Target, serine-protein kinase RsbW from Actinomycetota: MATGEVRLEVPAAPEFLRISRIMAAGVASRVGFTLDEVEDLRIAIDEVCFSLVGARGRTGTISLRYLLEDHQLSVEGTGRFSDGLGNEPVVSALSNQILAAVVDECELSAGAEGPQFRLVKRHRSA

Starting minibinder: MDERDRIKVYYLLRKLRKRVKEHGNSKLEEILDKLEEAAEKIDFDDDEAFQALVEALDAFRELFFKIIQ

Predicted structure:
Amino acid sequence: MATGEVRLEVPAAPEFLRISRIMAAGVASRVGFTLDEVEDLRIAIDEVCFSLVGARGRTGTISLRYLLEDHQLSVEGTGRFSDGLGNEPVVSALSNQILAAVVDECELSAGAEGPQFRLVKRHRSA
Amino acid sequence: MDERDRIKVYYLLRKLRKRVKEHGNSKLEEILDKLEEAAEKIDFDDDEAFQALVEALDAFRELFFKIIQ
């Protein structure tokens, strides 16, 4: 399908977050991204998930929505954590530079339910 | 260990190189050559050297985006 939505919910642990990167690659390939653009998206997903859960993971889940469109893919993520460590995404200066280089839009915020991200990747050759 | 940061720096350099080549500016490519040389020579465990490299990369990225607007 040229348009659609895929939802994924996984535990907020490193071994399960690998599924979110694999899903992003699969969905991006279906939308027609080049291999280089798929790699960019995988890197972006890794950076934003890390900003929500950190290196060790957190107690809880991450819910992701992959929004497929003809010339772009949007990915939204929300963490729901029970560890009391707060809802502020943690992003380094280097991670911000990576995100700015690999996706077209990226937003990170502290939501009421937990830390959140939204990213958009568009076809550059279109 | 700084392995994750090293991988990110090289990935950022690769993406910047691709964008500069697509734009076609040899002077920007020369600056990028110097940044790549610096990345190869610095000790990523040296926090001051690493932060200086990150700042230089950010300054280059800002310059490049201003030029292509």

All structures and binding outcomes here are computational predictions, not assay results.

Does changing the binder's lysine 8 to arginine and glutamate 62 to lysine compromise recognition of the target?

Prediction: No, recognition improves, and this mutant becomes the parent for further changes. The starting design has no reliable placement. Now Arg8, in helix 1, forms a salt bridge with target Glu47, hydrogen-bonds to Ser95 and lies against Leu94 and Ile98. Binder Lys62 makes no lasting contact, so arginine seems the likelier contributor, though neither change is tested alone.

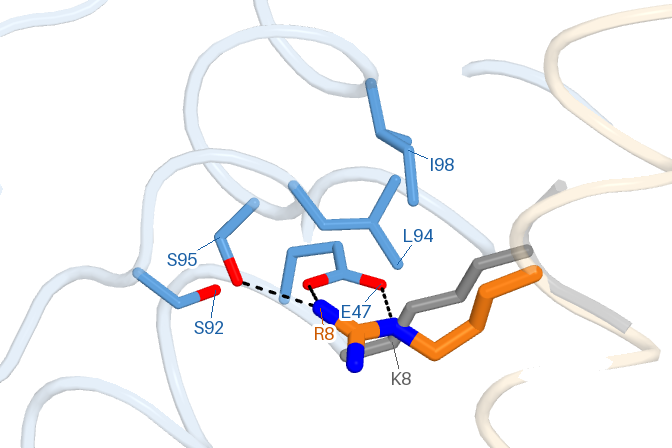
Lysine 8 (gray) to arginine (orange), with target Glu47, Ser92, Leu94, Ser95 and Ile98 (blue). Throughout, dashed lines are the polar contacts of just the one model drawn; the text goes by what most predictions agree on, which may be fewer bonds.

Does changing aspartate 58 to glutamate hurt the binder's binding?

Prediction: No, binding is essentially unchanged, and the parent stays. Either acid rests against target Gln97 from helix 3, and losing a backbone hydrogen bond there costs nothing evident.

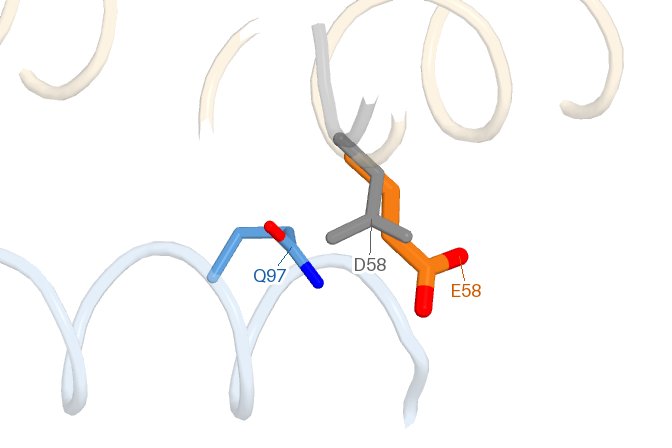
Aspartate 58 to glutamate, with target Gln97.

Is the mutant with arginine 8 to tyrosine and aspartate 58 to leucine affinity-enhancing, affinity-reducing or neutral?

Prediction: Strongly affinity-reducing, with no dependable pose, so both changes are dropped. Tyrosine lacks the charge that pairs with target Glu47, while leucine puts a nonpolar group beside target Gln97. Either could contribute.

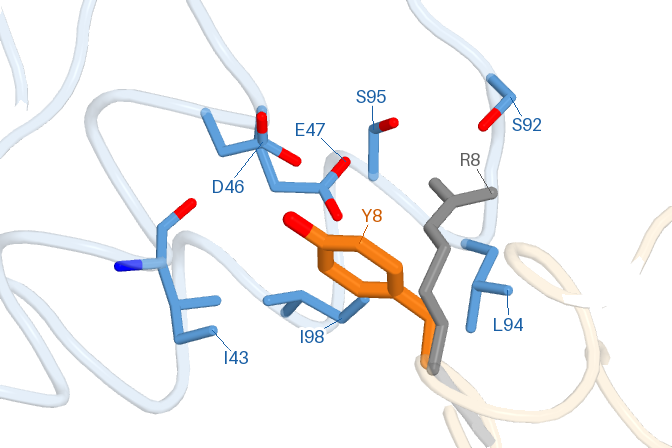
Arginine 8 to tyrosine, overlaid on the parent's pose, with target Glu47, Leu94, Ser95 and Ile98.

Better, worse or tie: which describes changing the binder's glutamate 40 to aspartate?

Prediction: Tie, so glutamate stays. This helix 2 position keeps its charge and has no stable contact with the target either way.

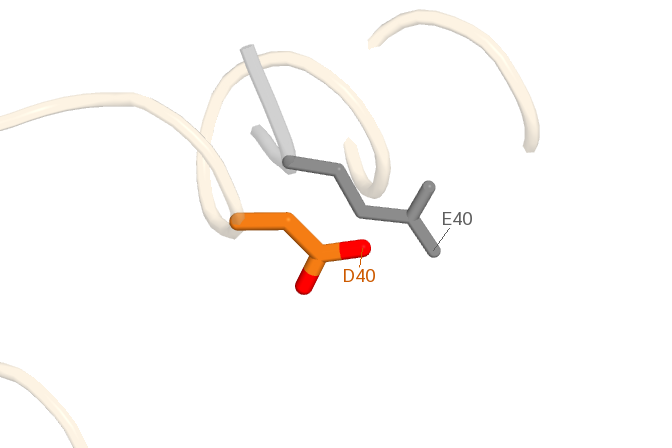
Glutamate 40 to aspartate, with no target residue close enough to show.

Does changing lysine 18 to histidine compromise binding relative to the parent?

Prediction: No, it matches the parent, which is retained. Helix 1 loses the salt bridges from both Lys18 and Lys15 to target Asp36, suggesting that these particular charge pairs add little.

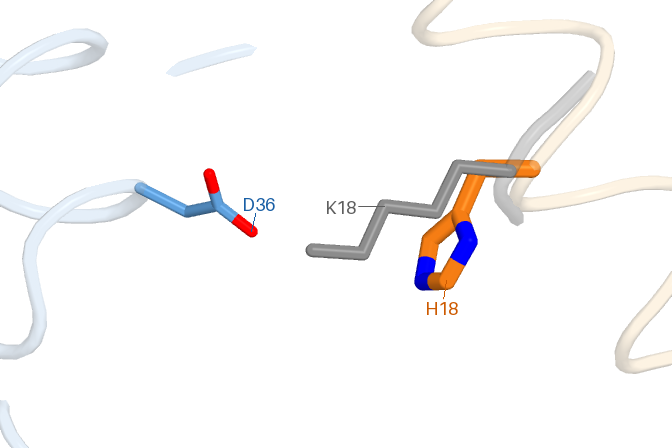
Lysine 18 to histidine, with target Asp36.

If isoleucine 7 to tyrosine were the only difference from the parent, would binding remain the same?

Prediction: No, it would increase greatly, making this the new parent. Ile7 in helix 1 has no persistent contact, whereas the larger tyrosine grazes target Ile43. Elsewhere, binder Phe50 settles against target Leu94, and binder Arg14 loses its salt bridge to target Glu39. So light a touch hardly explains the gain, which may reflect better seating of the whole binder.

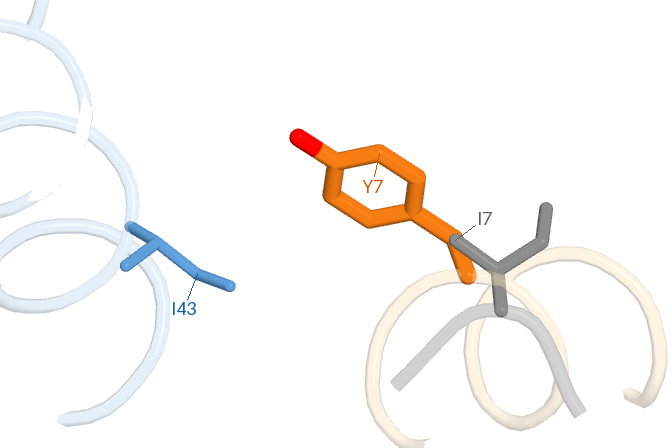
Isoleucine 7 to tyrosine, with target Ile43.

Do glutamate 22 to alanine, isoleucine 31 to leucine and aspartate 58 to glutamate together compromise recognition?

Prediction: No, recognition is about the same, and none is carried forward. Binder positions 22 and 31 do not engage the target. Glu58 keeps the backbone hydrogen bond to target Gln97 but not the packing.

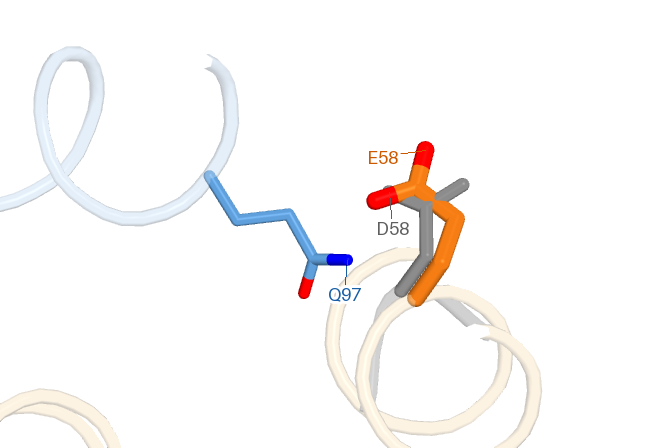
Aspartate 58 to glutamate, with target Gln97.

Do tyrosine 10 to histidine, lysine 18 to glutamine and leucine 57 to methionine hurt binding?

Prediction: No, they help, and all three enter the parent. Position 10 stays out of contact, and Gln18 trades a salt bridge for a glancing touch on target Asp36. In helix 3, flexible Met57 brushes target Leu94 as well as the Gln97 that leucine reaches. These faint contacts leave the gain unexplained.

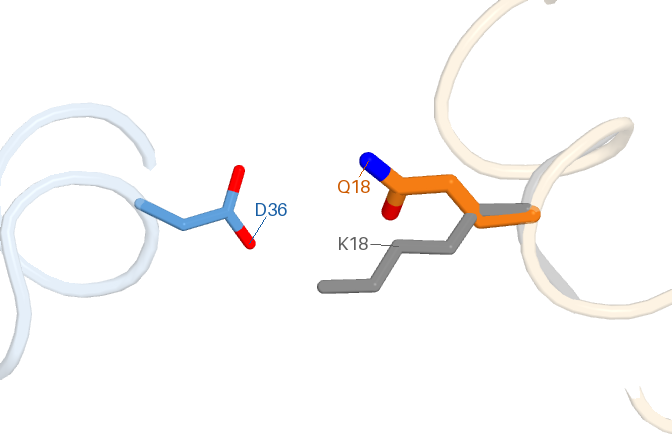
Lysine 18 to glutamine, with target Asp36.

Is combining arginine 8 to phenylalanine, leucine 12 to phenylalanine and arginine 14 to valine affinity-enhancing, affinity-reducing or neutral?

Prediction: Sharply affinity-reducing, and the parent stands. The mutant cannot be placed reliably. Helix 1 gives up the arginines that pair with target Glu47 and Asp36, and gains bulk where Leu12 meets target Gln97 and Ile98. Lost charge pairing is a plausible cause, though no change is isolated.

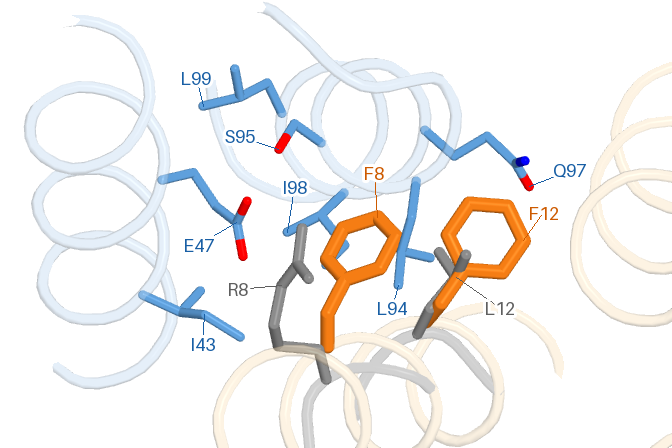
Arginine 8 and leucine 12 to phenylalanine, overlaid on the parent's pose, with target Glu47, Leu94, Gln97 and Ile98.

Better, worse or tie: which fits leucine 12 to phenylalanine, arginine 14 to asparagine, methionine 57 to glutamine and aspartate 58 to histidine?

Prediction: Worse, so the mutant is set aside. Phe12 additionally reaches target Ala101, Gln57 hydrogen-bonds to target Gln97, and binder Tyr7 and Tyr11 gain contacts with target Glu39 and Val102, respectively. However, His58 only skims Gln97, and binder positions 14 and 15 lose their salt bridges to target Asp36. The new contacts apparently fail to compensate.

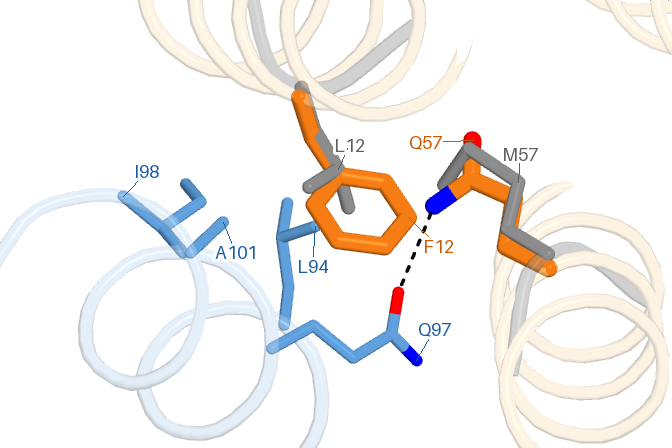
Leucine 12 to phenylalanine and methionine 57 to glutamine, with target Leu94, Gln97, Ile98 and Ala101.

Do arginine 4 to tyrosine, leucine 12 to tyrosine, valine 54 to asparagine and arginine 61 to asparagine compromise binding relative to the parent?

Prediction: Yes, severely, and none is kept. Tyr4 reduces a salt bridge with target Asp46 to a hydrogen bond and leaves target Phe50. Polar Asn54 loses valine's packing against target Ala93 and Leu94, while binder Asp58 and Asn61 disengage from target Gln97. This loosening of helix 3 may outweigh Tyr12 reaching target Ala101 and new hydrogen bonds from binder Tyr7 and Arg19.

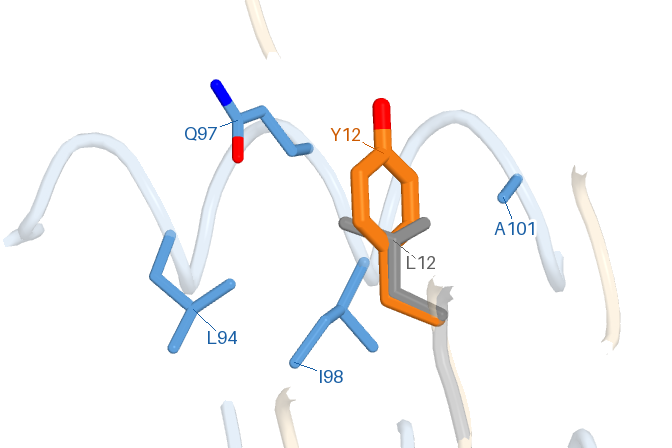
Leucine 12 to tyrosine, with target Leu94, Gln97, Ile98 and Ala101.

If tyrosine 7 to leucine, tyrosine 11 to leucine, glutamine 18 to phenylalanine and methionine 57 to tryptophan were the only differences, would binding remain the same?

Prediction: No, it would fall steeply, leaving no trustworthy pose, so the parent remains. Its Tyr11 lies against target Glu39 and Ile43 and hydrogen-bonds to Asp40, which leucine's side chain cannot do. The other three positions touch only lightly, making Tyr11 a likely factor, although losing Tyr7 or adding bulky rings could also matter.

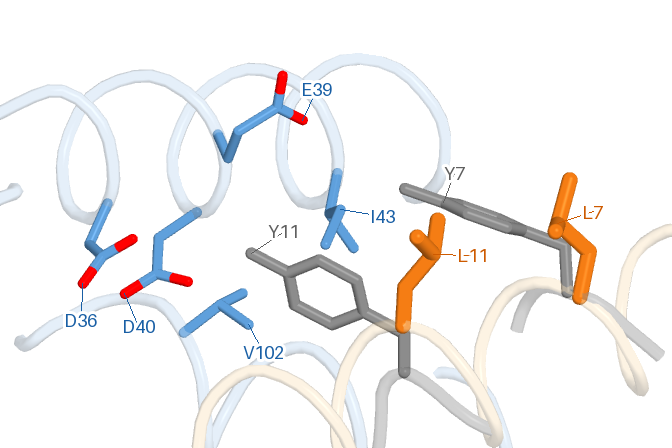
Tyrosines 7 and 11 to leucine, with target Glu39, Asp40, Ile43 and Val102.

Does changing the binder's aspartate 47 to arginine compromise recognition?

Prediction: No, recognition is essentially unaffected, and aspartate stays. Neither residue engages the target from this helix 3 position, so positive charge here finds no partner.

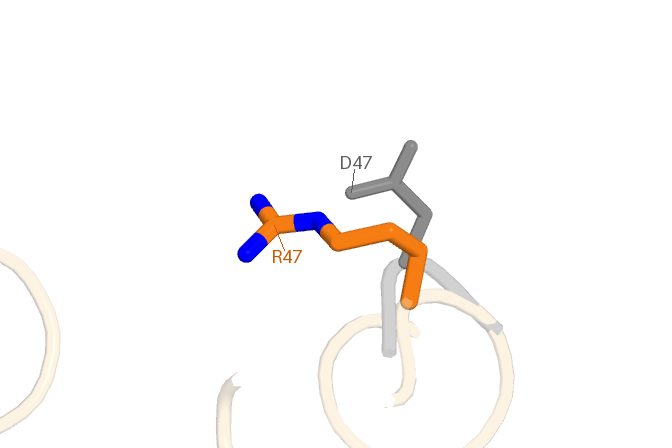
Aspartate 47 to arginine, with no target residue close enough to show.

Do methionine 1 to phenylalanine and methionine 57 to arginine hurt binding?

Prediction: Yes, badly, and both are discarded. No convincing pose remains. In the parent, terminal Met1 rests on target Phe50 and Met57 grazes target Leu94 and Gln97. A rigid ring at the terminus or a charge beside Leu94 may fit poorly, but the effects cannot be separated.

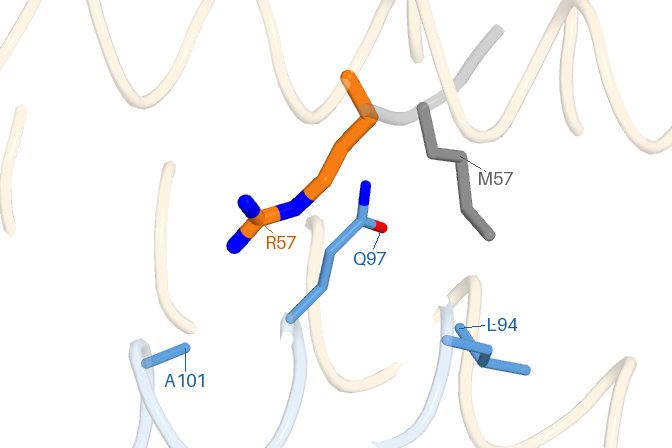
Methionine 57 to arginine, with target Leu94, Gln97 and Ala101.

Is combining leucine 12 to lysine, glutamine 18 to asparagine, valine 54 to leucine and arginine 61 to glutamine affinity-enhancing, affinity-reducing or neutral?

Prediction: Strongly affinity-reducing, so the parent is kept. Lys12 loses target Ile98, and Leu54 keeps target Leu94 but loses Ala93 and Gln97. Binder Phe50 and Asp58 also let go, and the light contacts at 18 and 61 vanish. Charge at 12 and extra bulk at 54 may both suit this largely nonpolar patch poorly.

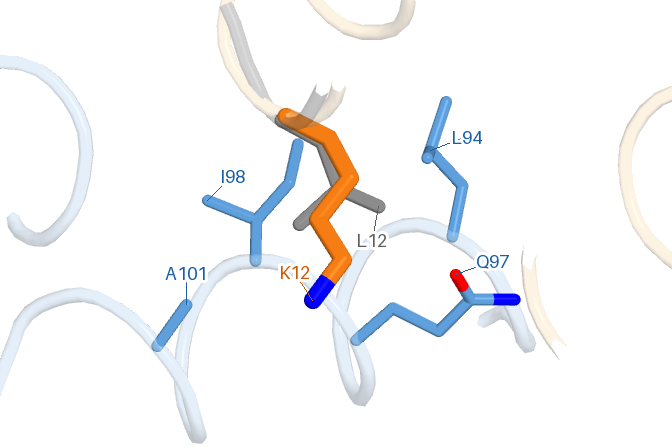
Leucine 12 to lysine, with target Leu94, Gln97, Ile98 and Ala101.

Better, worse or tie: which describes arginine 4 to tyrosine alone?

Prediction: Tie, and arginine stays. A hydrogen bond replaces the salt bridge to target Asp46, and packing against target Phe50 is lost. This tolerance suggests that the earlier Tyr4 mutant's large drop involves its other changes.

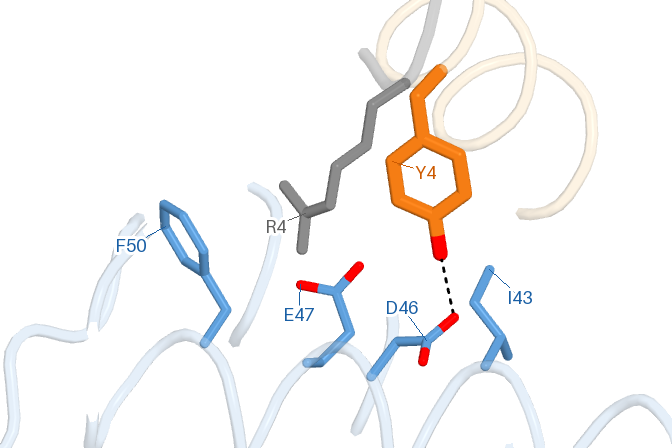
Arginine 4 to tyrosine, with target Ile43, Asp46, Glu47 and Phe50.

Do glycine 24 to proline, glutamate 30 to alanine, isoleucine 31 to leucine and aspartate 45 to glutamate compromise binding relative to the parent?

Prediction: No, they improve it, and all four are adopted. None holds a target contact before or after, so contacts offer no explanation. Proline may stiffen its loop, and alanine and leucine may stabilize helix 2.

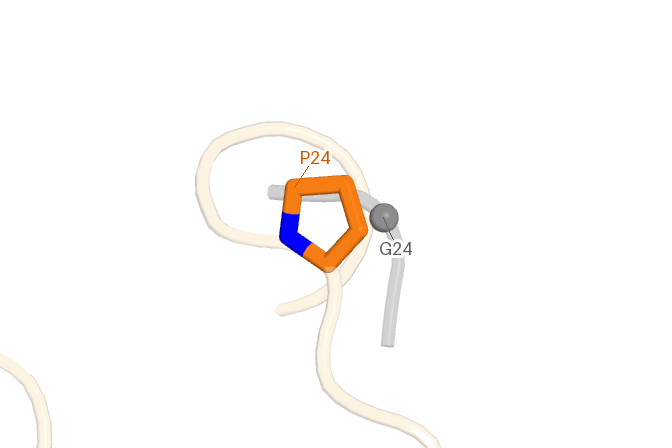
Glycine 24 to proline, with no target residue close enough to show.

If arginine 4 to glutamate, tyrosine 11 to lysine and leucine 12 to isoleucine were the only differences, would binding remain the same?

Prediction: No, it would decrease greatly, and the mutant, lacking a reliable pose, is dropped. Glu4 may repel target Asp46 and Glu47, both partners of Arg4 in this parent. Lys11 removes the ring lying against target Glu39, Ile43 and Val102, and isoleucine alters the shape meeting target Gln97 and Ile98. Any of these could contribute.

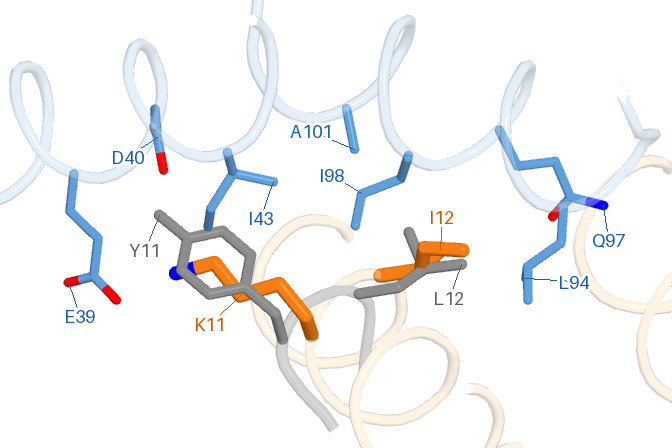
Tyrosine 11 to lysine and leucine 12 to isoleucine, with target Glu39, Asp40, Ile43, Gln97 and Ile98.

The best design overall is the mutant that introduces Pro24, predicted to bind far better than the start: MDERDRYRVHYLLRKLRQRVKEHPNSKLEALLDKLEEAAEKIDFEDDEAFQALVEAMDAFRKLFFKIIQ

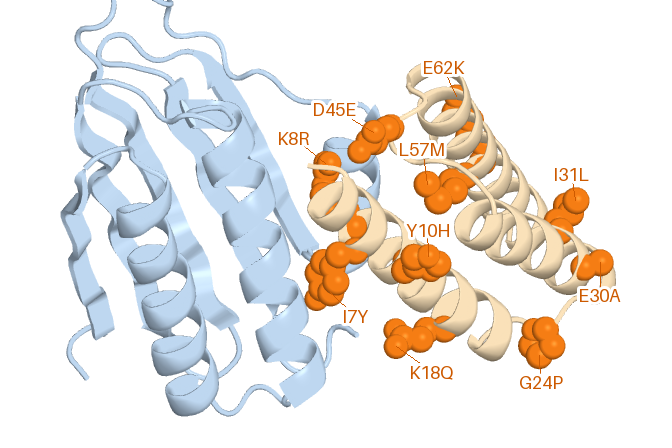
The final complex, with the target pale blue, the binder pale orange and side chains that differ from the start as orange spheres.

The predictions favor a binder whose helix 1 spans the target's acidic helix and the neighboring hydrophobic stretch. Arginine suits position 8, pairing with target Glu47 while lying against Leu94 and Ile98. Tyrosines at 7 and 11 offer rings to target Ile43 and hydrogen bonds to Glu39 and Asp40. Leucine at 12 covers target Gln97 and Ile98, and lysine at 15 meets target Asp36 and Asp40. Met1 rests on target Phe50, and position 4 accepts arginine or tyrosine.

On helix 3, the favored residues are Phe50 and a compact Val54 against target Leu94, with aspartate or glutamate at 58 beside target Gln97. Changes outside the interface can also improve predicted binding.

The predictions disfavor aromatics at 8, replacing Tyr11 or Leu12, an acid at 4, polar or larger residues at 54, and Phe1 together with Arg57. Each of these warnings comes from combined changes, so none is established alone.